A methionine on a surface loop of a cysteine hydrolase from a Clostridiales bacterium lies against three residues of the nanobody considered here.

The target sequence is: MPKTAMLVVDMQNALILEHPYDEKRLIKTISQMEKICRDKGIEVIFIRHEDNTLVPGENGFEIYSQVAPKNGEMIINKKYNSAFRKTGLHEYLKEQGVERLIITGMQTDFCVDATIKVAFELGYDVIVPRGGHTTFDNRYLSGEELYHYYSYEIWNHRYAQVMSVDHIEEIL

The starting nanobody (VHH) is: QVQLQESGGGLVQPGGSLRLSCAASGSTFSELAFGWYRQPPGKQREWVATINSYGRTIYADSVKGRFAISRDNAKNTVYLQMNDLKPEDTAVYYCNANPGYSSSWGQGTQVTVSS

Predicted starting complex, target first:
Amino acid sequence: MPKTAMLVVDMQNALILEHPYDEKRLIKTISQMEKICRDKGIEVIFIRHEDNTLVPGENGFEIYSQVAPKNGEMIINKKYNSAFRKTGLHEYLKEQGVERLIITGMQTDFCVDATIKVAFELGYDVIVPRGGHTTFDNRYLSGEELYHYYSYEIWNHRYAQVMSVDHIEEIL
Amino acid sequence: QVQLQESGGGLVQPGGSLRLSCAASGSTFSELAFGWYRQPPGKQREWVATINSYGRTIYADSVKGRFAISRDNAKNTVYLQMNDLKPEDTAVYYCNANPGYSSSWGQGTQVTVSS
Repeated sequence: MPKTAMLVVDMQNALILEHPYDEKRLIKTISQMEKICRDKGIEVIFIRHEDNTLVPGENGFEIYSQVAPKNGEMIINKKYNSAFRKTGLHEYLKEQGVERLIITGMQTDFCVDATIKVAFELGYDVIVPRGGHTTFDNRYLSGEELYHYYSYEIWNHRYAQVMSVDHIEEIL
Repeated sequence: QVQLQESGGGLVQPGGSLRLSCAASGSTFSELAFGWYRQPPGKQREWVATINSYGRTIYADSVKGRFAISRDNAKNTVYLQMNDLKPEDTAVYYCNANPGYSSSWGQGTQVTVSS
């Protein structure tokens, strides 16, 4: 069975407090996946984005409490959309022998999309939990439309396997 | 609640080295992850390195190969060994304990790299 890690991307207070599409389902899904991964000895790794508005030391930068790391879990910060760019994440995962990633978080069409695609190109098997990502409305599409479009037209069977939490728990 | 105290900052010439220390108290040290951050003059605080409770480490690209984060669970202390220091490394350096949703921070220690 491939060694797996879970990524929790940019679940930061400043973003959650802006009420992205279906945020309650997102929080529930990520919390459930975190518990499943922890119970099975699968590492949960947290990524936080840094920019002019997401600043270390401010409350908006911190991870939302209901999905927060347990003591001791790895946390990395990034300045680009992909969690892999200039963060050392790929080297870290390779040193651990990780071959499969469960990717969750926000935003669907920015950091999550970039991270999934780079993970695929680097040779990881990628799993995306249904309900495990979200985004905001933009001037072209609603957050709901973006969620469904990226999940089922872009990622599933091309870059990742989009699965229910229950199905993921069965195969772990 | 974890309390953190940084030390070891100072003035150093380019190419020099410093070792920063972060003493932690008030919680079970061995179960925590820790990070080092820095705030350059006139800029916002930025991440430098993280060490998890198992001792695994990850570094920001700008310091990889020059800085080393480590921990001594017997002394409840986290270290940042800084080698080949450059003027752009000038900053207040902060230690951080990641107890979940609310990070604990120290007061910082000044590092100045200047000829």

Numbering runs sequentially along each chain and follows no antibody scheme. All structures and changes in binding are computational predictions, not experimental observations.

The methionine is target M74, contacted by T50, N52 and I58 of the binder's CDR2. Nearby, the backbones of binder E31 and S53 hydrogen-bond to target G72. Framework residues extend the interface, while CDR3 reaches target E62, S65 and A68. Each variant is compared with its parent, the best design up to that point.

Swapping in T50I, in CDR2, is predicted to leave the nanobody a much weaker binder. T50 rests on target M74 and hydrogen-bonds to the backbone of I75, whereas the variant cannot be placed reliably. Isoleucine is bulkier and lacks the hydroxyl, so crowding or a stranded backbone partner may be responsible.

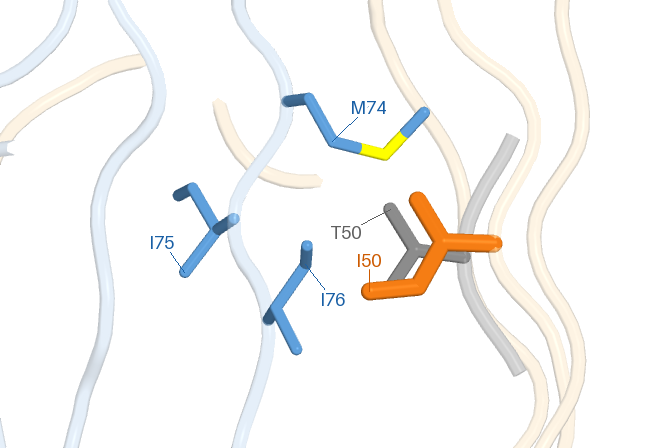
T50I beside target M74, I75 and I76, with the old side chain gray, the new one orange and the target blue. The close-ups each come from a single predicted structure, whose polar contacts are dashed; the text counts only contacts that most of the models share.

According to the prediction, the variant combining E31Y and L32K in CDR1 with P99L in CDR3 binds far worse than the parent. E31 supplies a backbone bond to target G72, L32 lies against N71, and P99 grazes N71. No dependable complex emerges, and the loss cannot be assigned to one substitution.

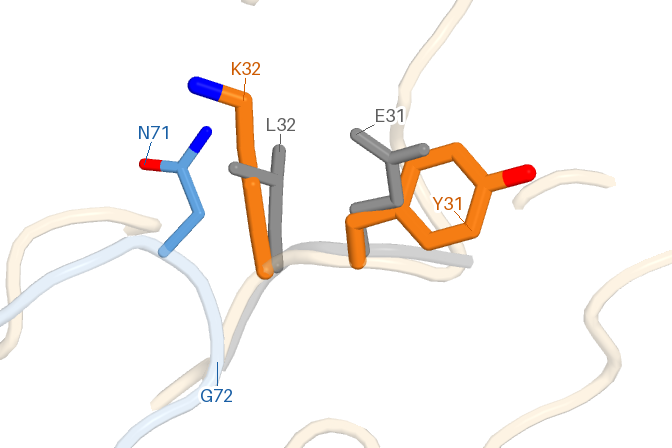
E31Y and L32K, overlaid on the parent's pose, near target N71 and G72.

Taken together, L32F, T50V and G100A appear to disfavor binding strongly in the model. The original residues meet target N71, M74 and I75, and, faintly, P69; the variant's placement is uncertain. Valine matches threonine in size but lacks its hydroxyl, which fits a need for the hydrogen bond, although the other substitutions could also be responsible.

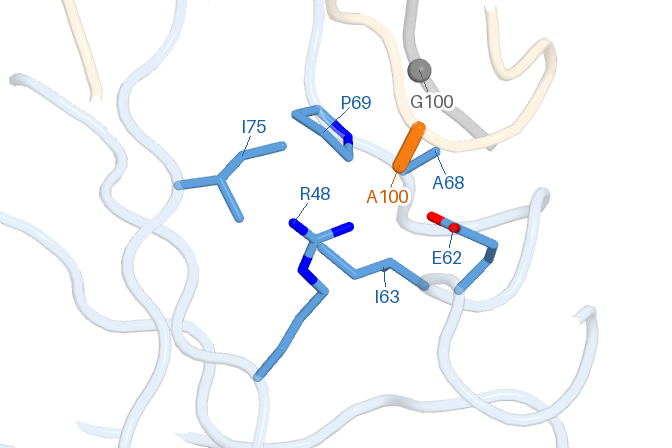
G100A amid target R48, E62, I63, A68, P69 and I75.

Introducing N52D and T57I into CDR2 is expected to weaken binding greatly. N52 touches target M74 and hydrogen-bonds to Y92, while T57 only brushes both. With no convincing arrangement for the variant, the effects of added charge and added bulk cannot be separated.

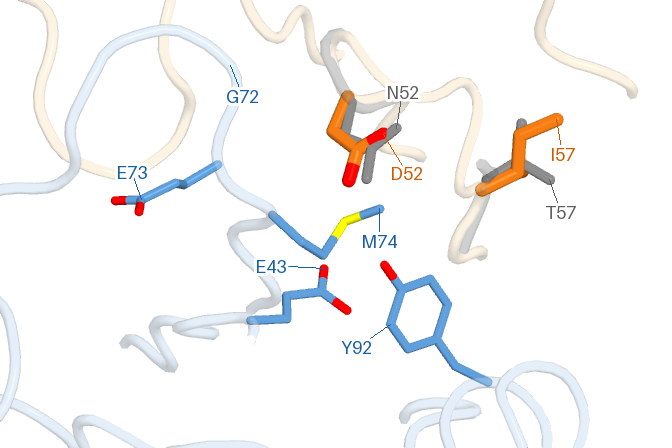
N52D and T57I, overlaid on the parent's pose, near target E43, M74 and Y92.

The Y59K variant, altered in CDR2, is predicted to bind better than the parent. Tyrosine hardly reaches target T87, and lysine only skims T87 and G88. The benefit may be indirect, since binder I58 gains contact with target L89 and binder D61 forms a backbone hydrogen bond with target K86. Y59K is carried forward.

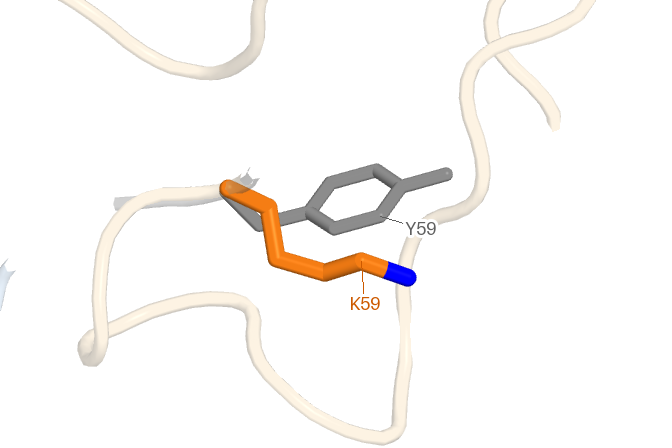
Y59K, with no target residue close enough to be drawn.

Taken on its own, G100W in CDR3 appears highly unfavorable for predicted binding. Glycine scarcely touches target I63, A68 and P69; tryptophan presses against the last two, while binder I58 loses target T87 and L89. The large ring may push the nanobody out of its preferred seating.

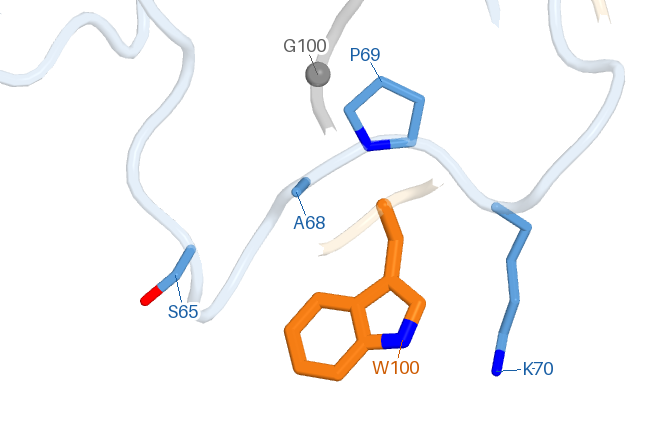
G100W near target S65, A68, P69 and K70, with the parent overlaid on the variant's pose.

Swapping in Y101D, also in CDR3, should leave an about equally good binder, by the calculation. Tyrosine has no stable contact in this parent, and aspartate settles against target S65. Binder I58 again loses target T87 and L89, so that loss alone is unlikely to explain the G100W result. The parent is retained.

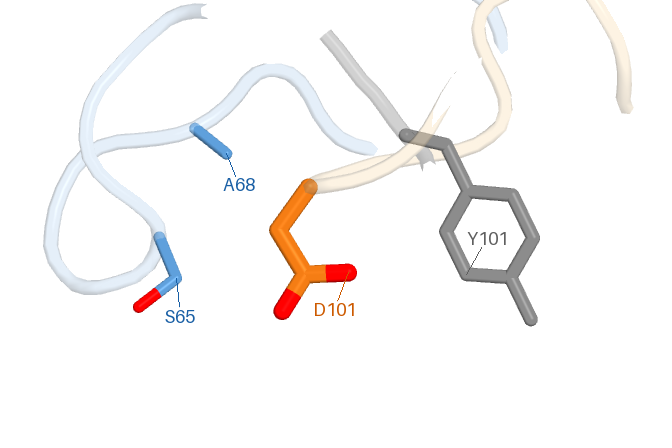
Y101D beside target S65 and A68.

A variant with A33H, I58L and N98L, one in each CDR, is computed to bind far worse than the parent. A33 sits against target G72, I58 nestles among M74, I76, T87, G88, L89 and Y92, and N98 grazes I75. The variant has no well-defined position. Histidine may crowd G72, or leucine may fit the hydrophobic patch less well.

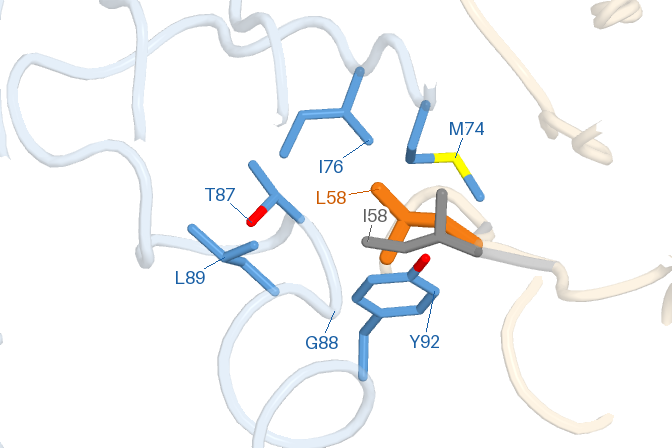
I58L, overlaid on the parent's pose, among target M74, I76, T87, G88, L89 and Y92.

Together, S53L, T57V and I58R in CDR2 appear to carry a large penalty in predicted binding. The nanobody moves elsewhere: residue 53 exchanges target G72 for R139 and Y140, V57 has no lasting contact, and R58 touches S142 and pairs with E144. Arginine plausibly suits the original hydrophobic patch poorly, but its effect is not isolated.

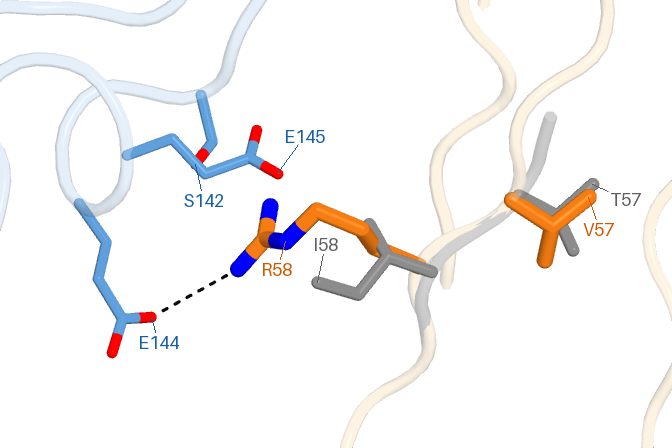
I58R and T57V with target S142, E144 and E145, the parent overlaid on the variant's pose.

Adding T28D in CDR1 with N98Q and P99E in CDR3 is predicted to make a stronger binder. Residue 28 stays clear of the target, the longer Q98 rests on target I75, which asparagine only grazed, and E99 just reaches N71. Binder Y37 also gains target N77, and the backbone of binder G100 bonds to target N71. CDR3 may be better seated, and all three substitutions are kept.

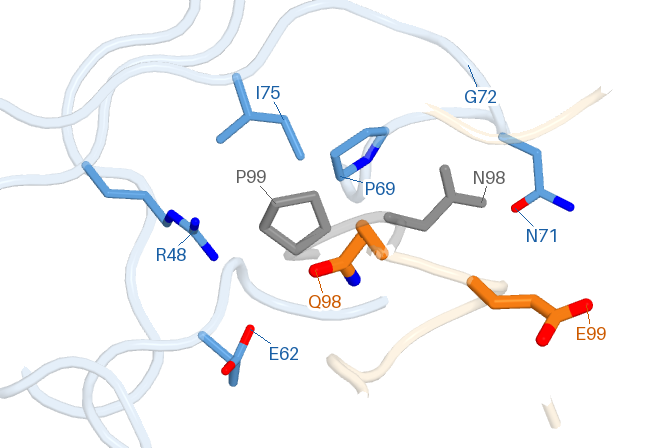
N98Q and P99E near target E62, P69, N71 and I75.

According to the prediction, the variant with F34M in CDR1 and the reversions K59Y and Q98N binds much worse than the parent. Residue 34 makes no steady contact in either form, Y59 skims target T87, and N98 still meets I75. Binder L32, Y37 and I58 lose target N71, N77 and L89, respectively. Undoing earlier substitutions may contribute, as may disturbing the nanobody's own packing at position 34.

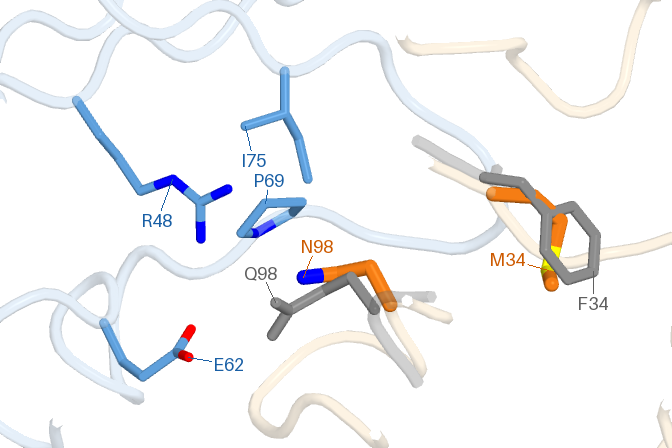
Q98N and F34M, shown with target R48, E62, P69 and I75.

As a group, G100N, Y101D and S102K in CDR3 appear to favor binding in the model. N100 preserves the backbone bond to target N71, D101 touches S65 and A68 more lightly than tyrosine did, and residue 102 remains out of contact. These contacts do not explain the gain. This variant becomes the parent.

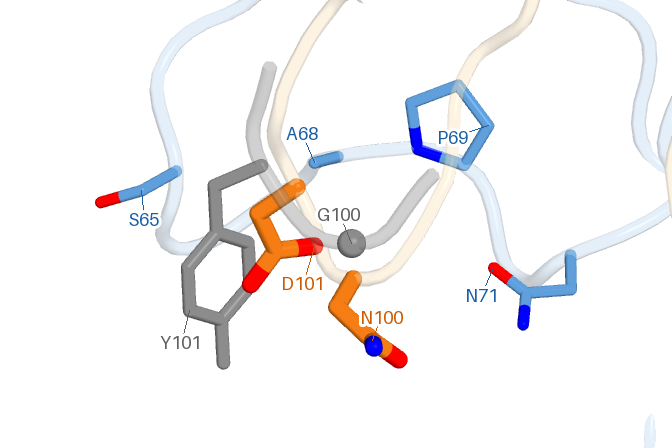
Y101D and G100N near target S65, A68, P69 and N71.

Swapping in D101S and S103G is expected to leave binding about as strong as before. S101 brushes target S65 and A68 just as aspartate does, and G103 gives up a marginal contact with E62. Both CDR3 side chains seem peripheral, and the parent stands.

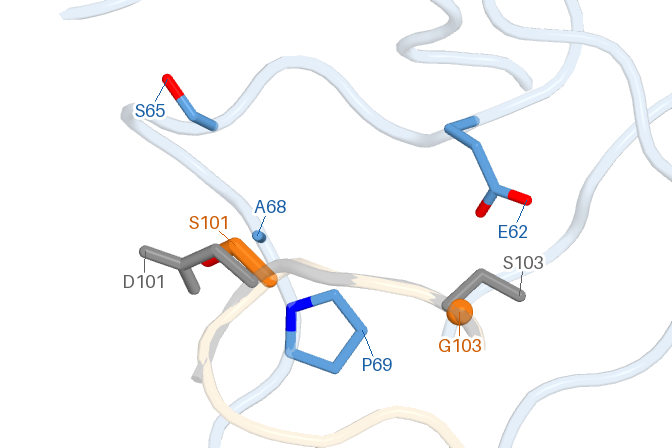
D101S and S103G near target E62, S65, A68 and P69.

The variant carrying N52H, T57R and S103A is predicted to bind far worse than the parent. Residues 52 and 57 originally adjoin target M74 and Y92, and S103 grazes E62; no trustworthy complex is obtained afterward. Since position 103 tolerated glycine, the larger CDR2 side chains are the likelier cause.

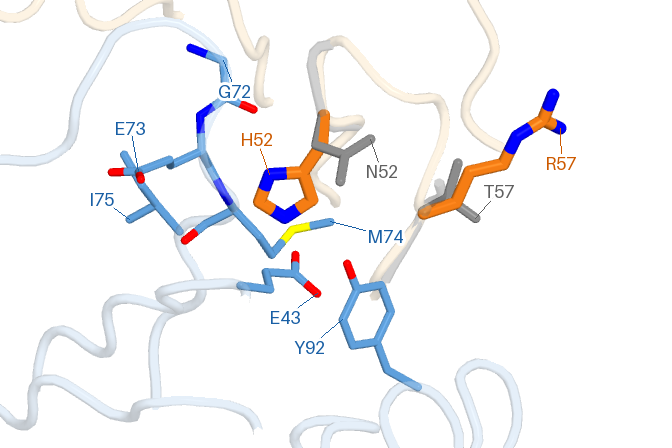
N52H and T57R, overlaid on the parent's pose, near target E43, M74 and Y92.

Taken together, R56K in CDR2 and Q98K in CDR3 appear neutral for computed binding. K56 still lies against target Y92 and Q96 but loses the hydrogen bond to Q96. K98 trades I75 packing and a hydrogen bond to target E62 for a salt bridge with E62, close to the like-charged R48. Binder N100 gains a hydrogen bond while Y37 and N52 each lose one. Gains and losses may cancel, and neither substitution is kept.

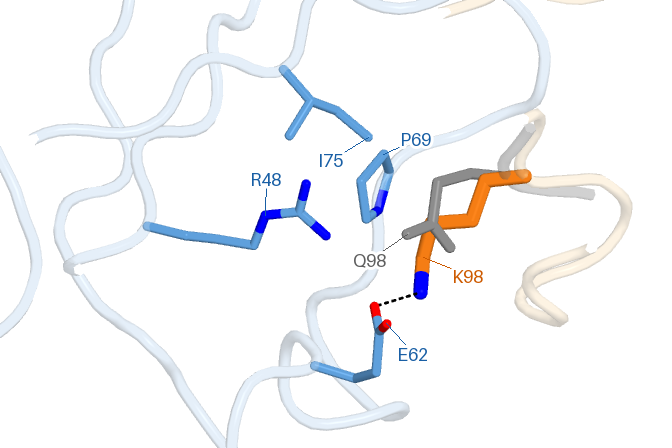
Q98K among target R48, E62, P69 and I75.

Introducing N52D and Y54K into CDR2 is predicted to yield a stronger binder. D52 stays against target M74 but loses the bond to Y92 and approaches the like-charged E43, while residue 54 remains out of contact. Binder R56 now pairs with target E43 and hydrogen-bonds to Y92, perhaps offsetting the repulsion. Aspartate is thus acceptable in this setting, which casts suspicion on T57I in the earlier pairing. Both substitutions are carried forward.

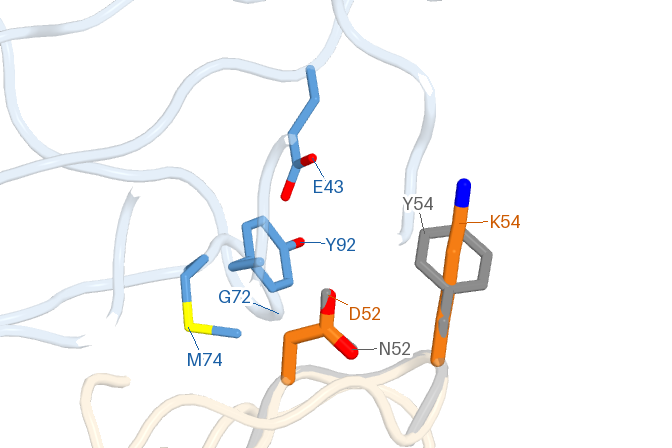
N52D and Y54K near target E43, G72, M74 and Y92.

According to the prediction, the L32N variant binds essentially as well as the parent. This CDR1 residue gives up packing on target N71 and merely skims G72. Binder S53 and N100 form hydrogen bonds to the N71 backbone, while the bond from N100's own backbone is lost, a possibly even exchange. L32 is retained.

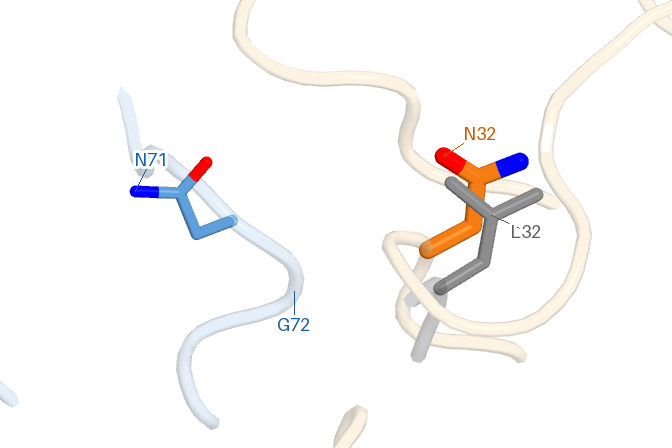
L32N beside target N71 and G72.

The best design overall carries T28D, N52D, Y54K, Y59K, N98Q, P99E, G100N, Y101D and S102K. It is predicted to bind far better than the starting nanobody, with a confidently modelled interface.

Its sequence is: QVQLQESGGGLVQPGGSLRLSCAASGSDFSELAFGWYRQPPGKQREWVATIDSKGRTIKADSVKGRFAISRDNAKNTVYLQMNDLKPEDTAVYYCNAQENDKSSWGQGTQVTVSS

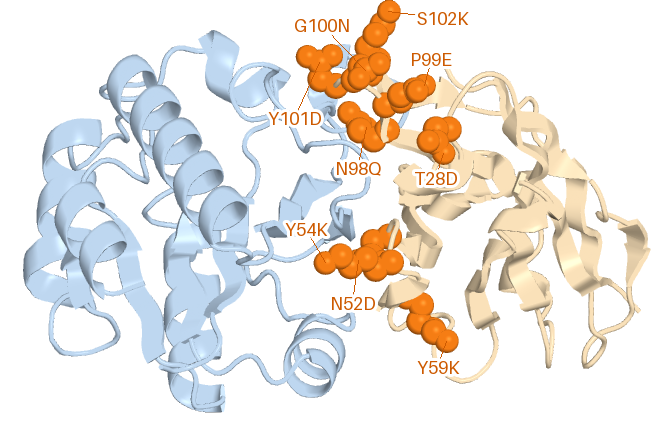
The final complex, with the target pale blue, the binder pale orange and the substituted side chains as orange spheres.

The predictions favor a binder that preserves the fit around target M74: a small hydroxyl-bearing residue at position 50 to bond with the I75 backbone, isoleucine at 58 on the hydrophobic patch, and compact side chains at 33, 52, 53 and 57. Only position 50 among these was varied alone, so the others are less certain. The backbones of binder residues 31 and 53 hold target G72. In the framework, Y37 and W47 provide aromatic packing and hydrogen bonds, while E46 and K64 pair with target K79 and E91.

Around this core, the predictions favor lysine over tyrosine at 59 and, within their tested combinations, R56 reaching target E43 and Y92, Q98 against target I75, and a modestly sized residue at 100 whose backbone meets target N71. Positions 32, 101 and 103 tolerate some variation. They argue against a hydrophobic replacement for T50 or a large aromatic ring at 100 and, more tentatively, against replacing T57 or I58, since every variant doing so is predicted to bind much more weakly.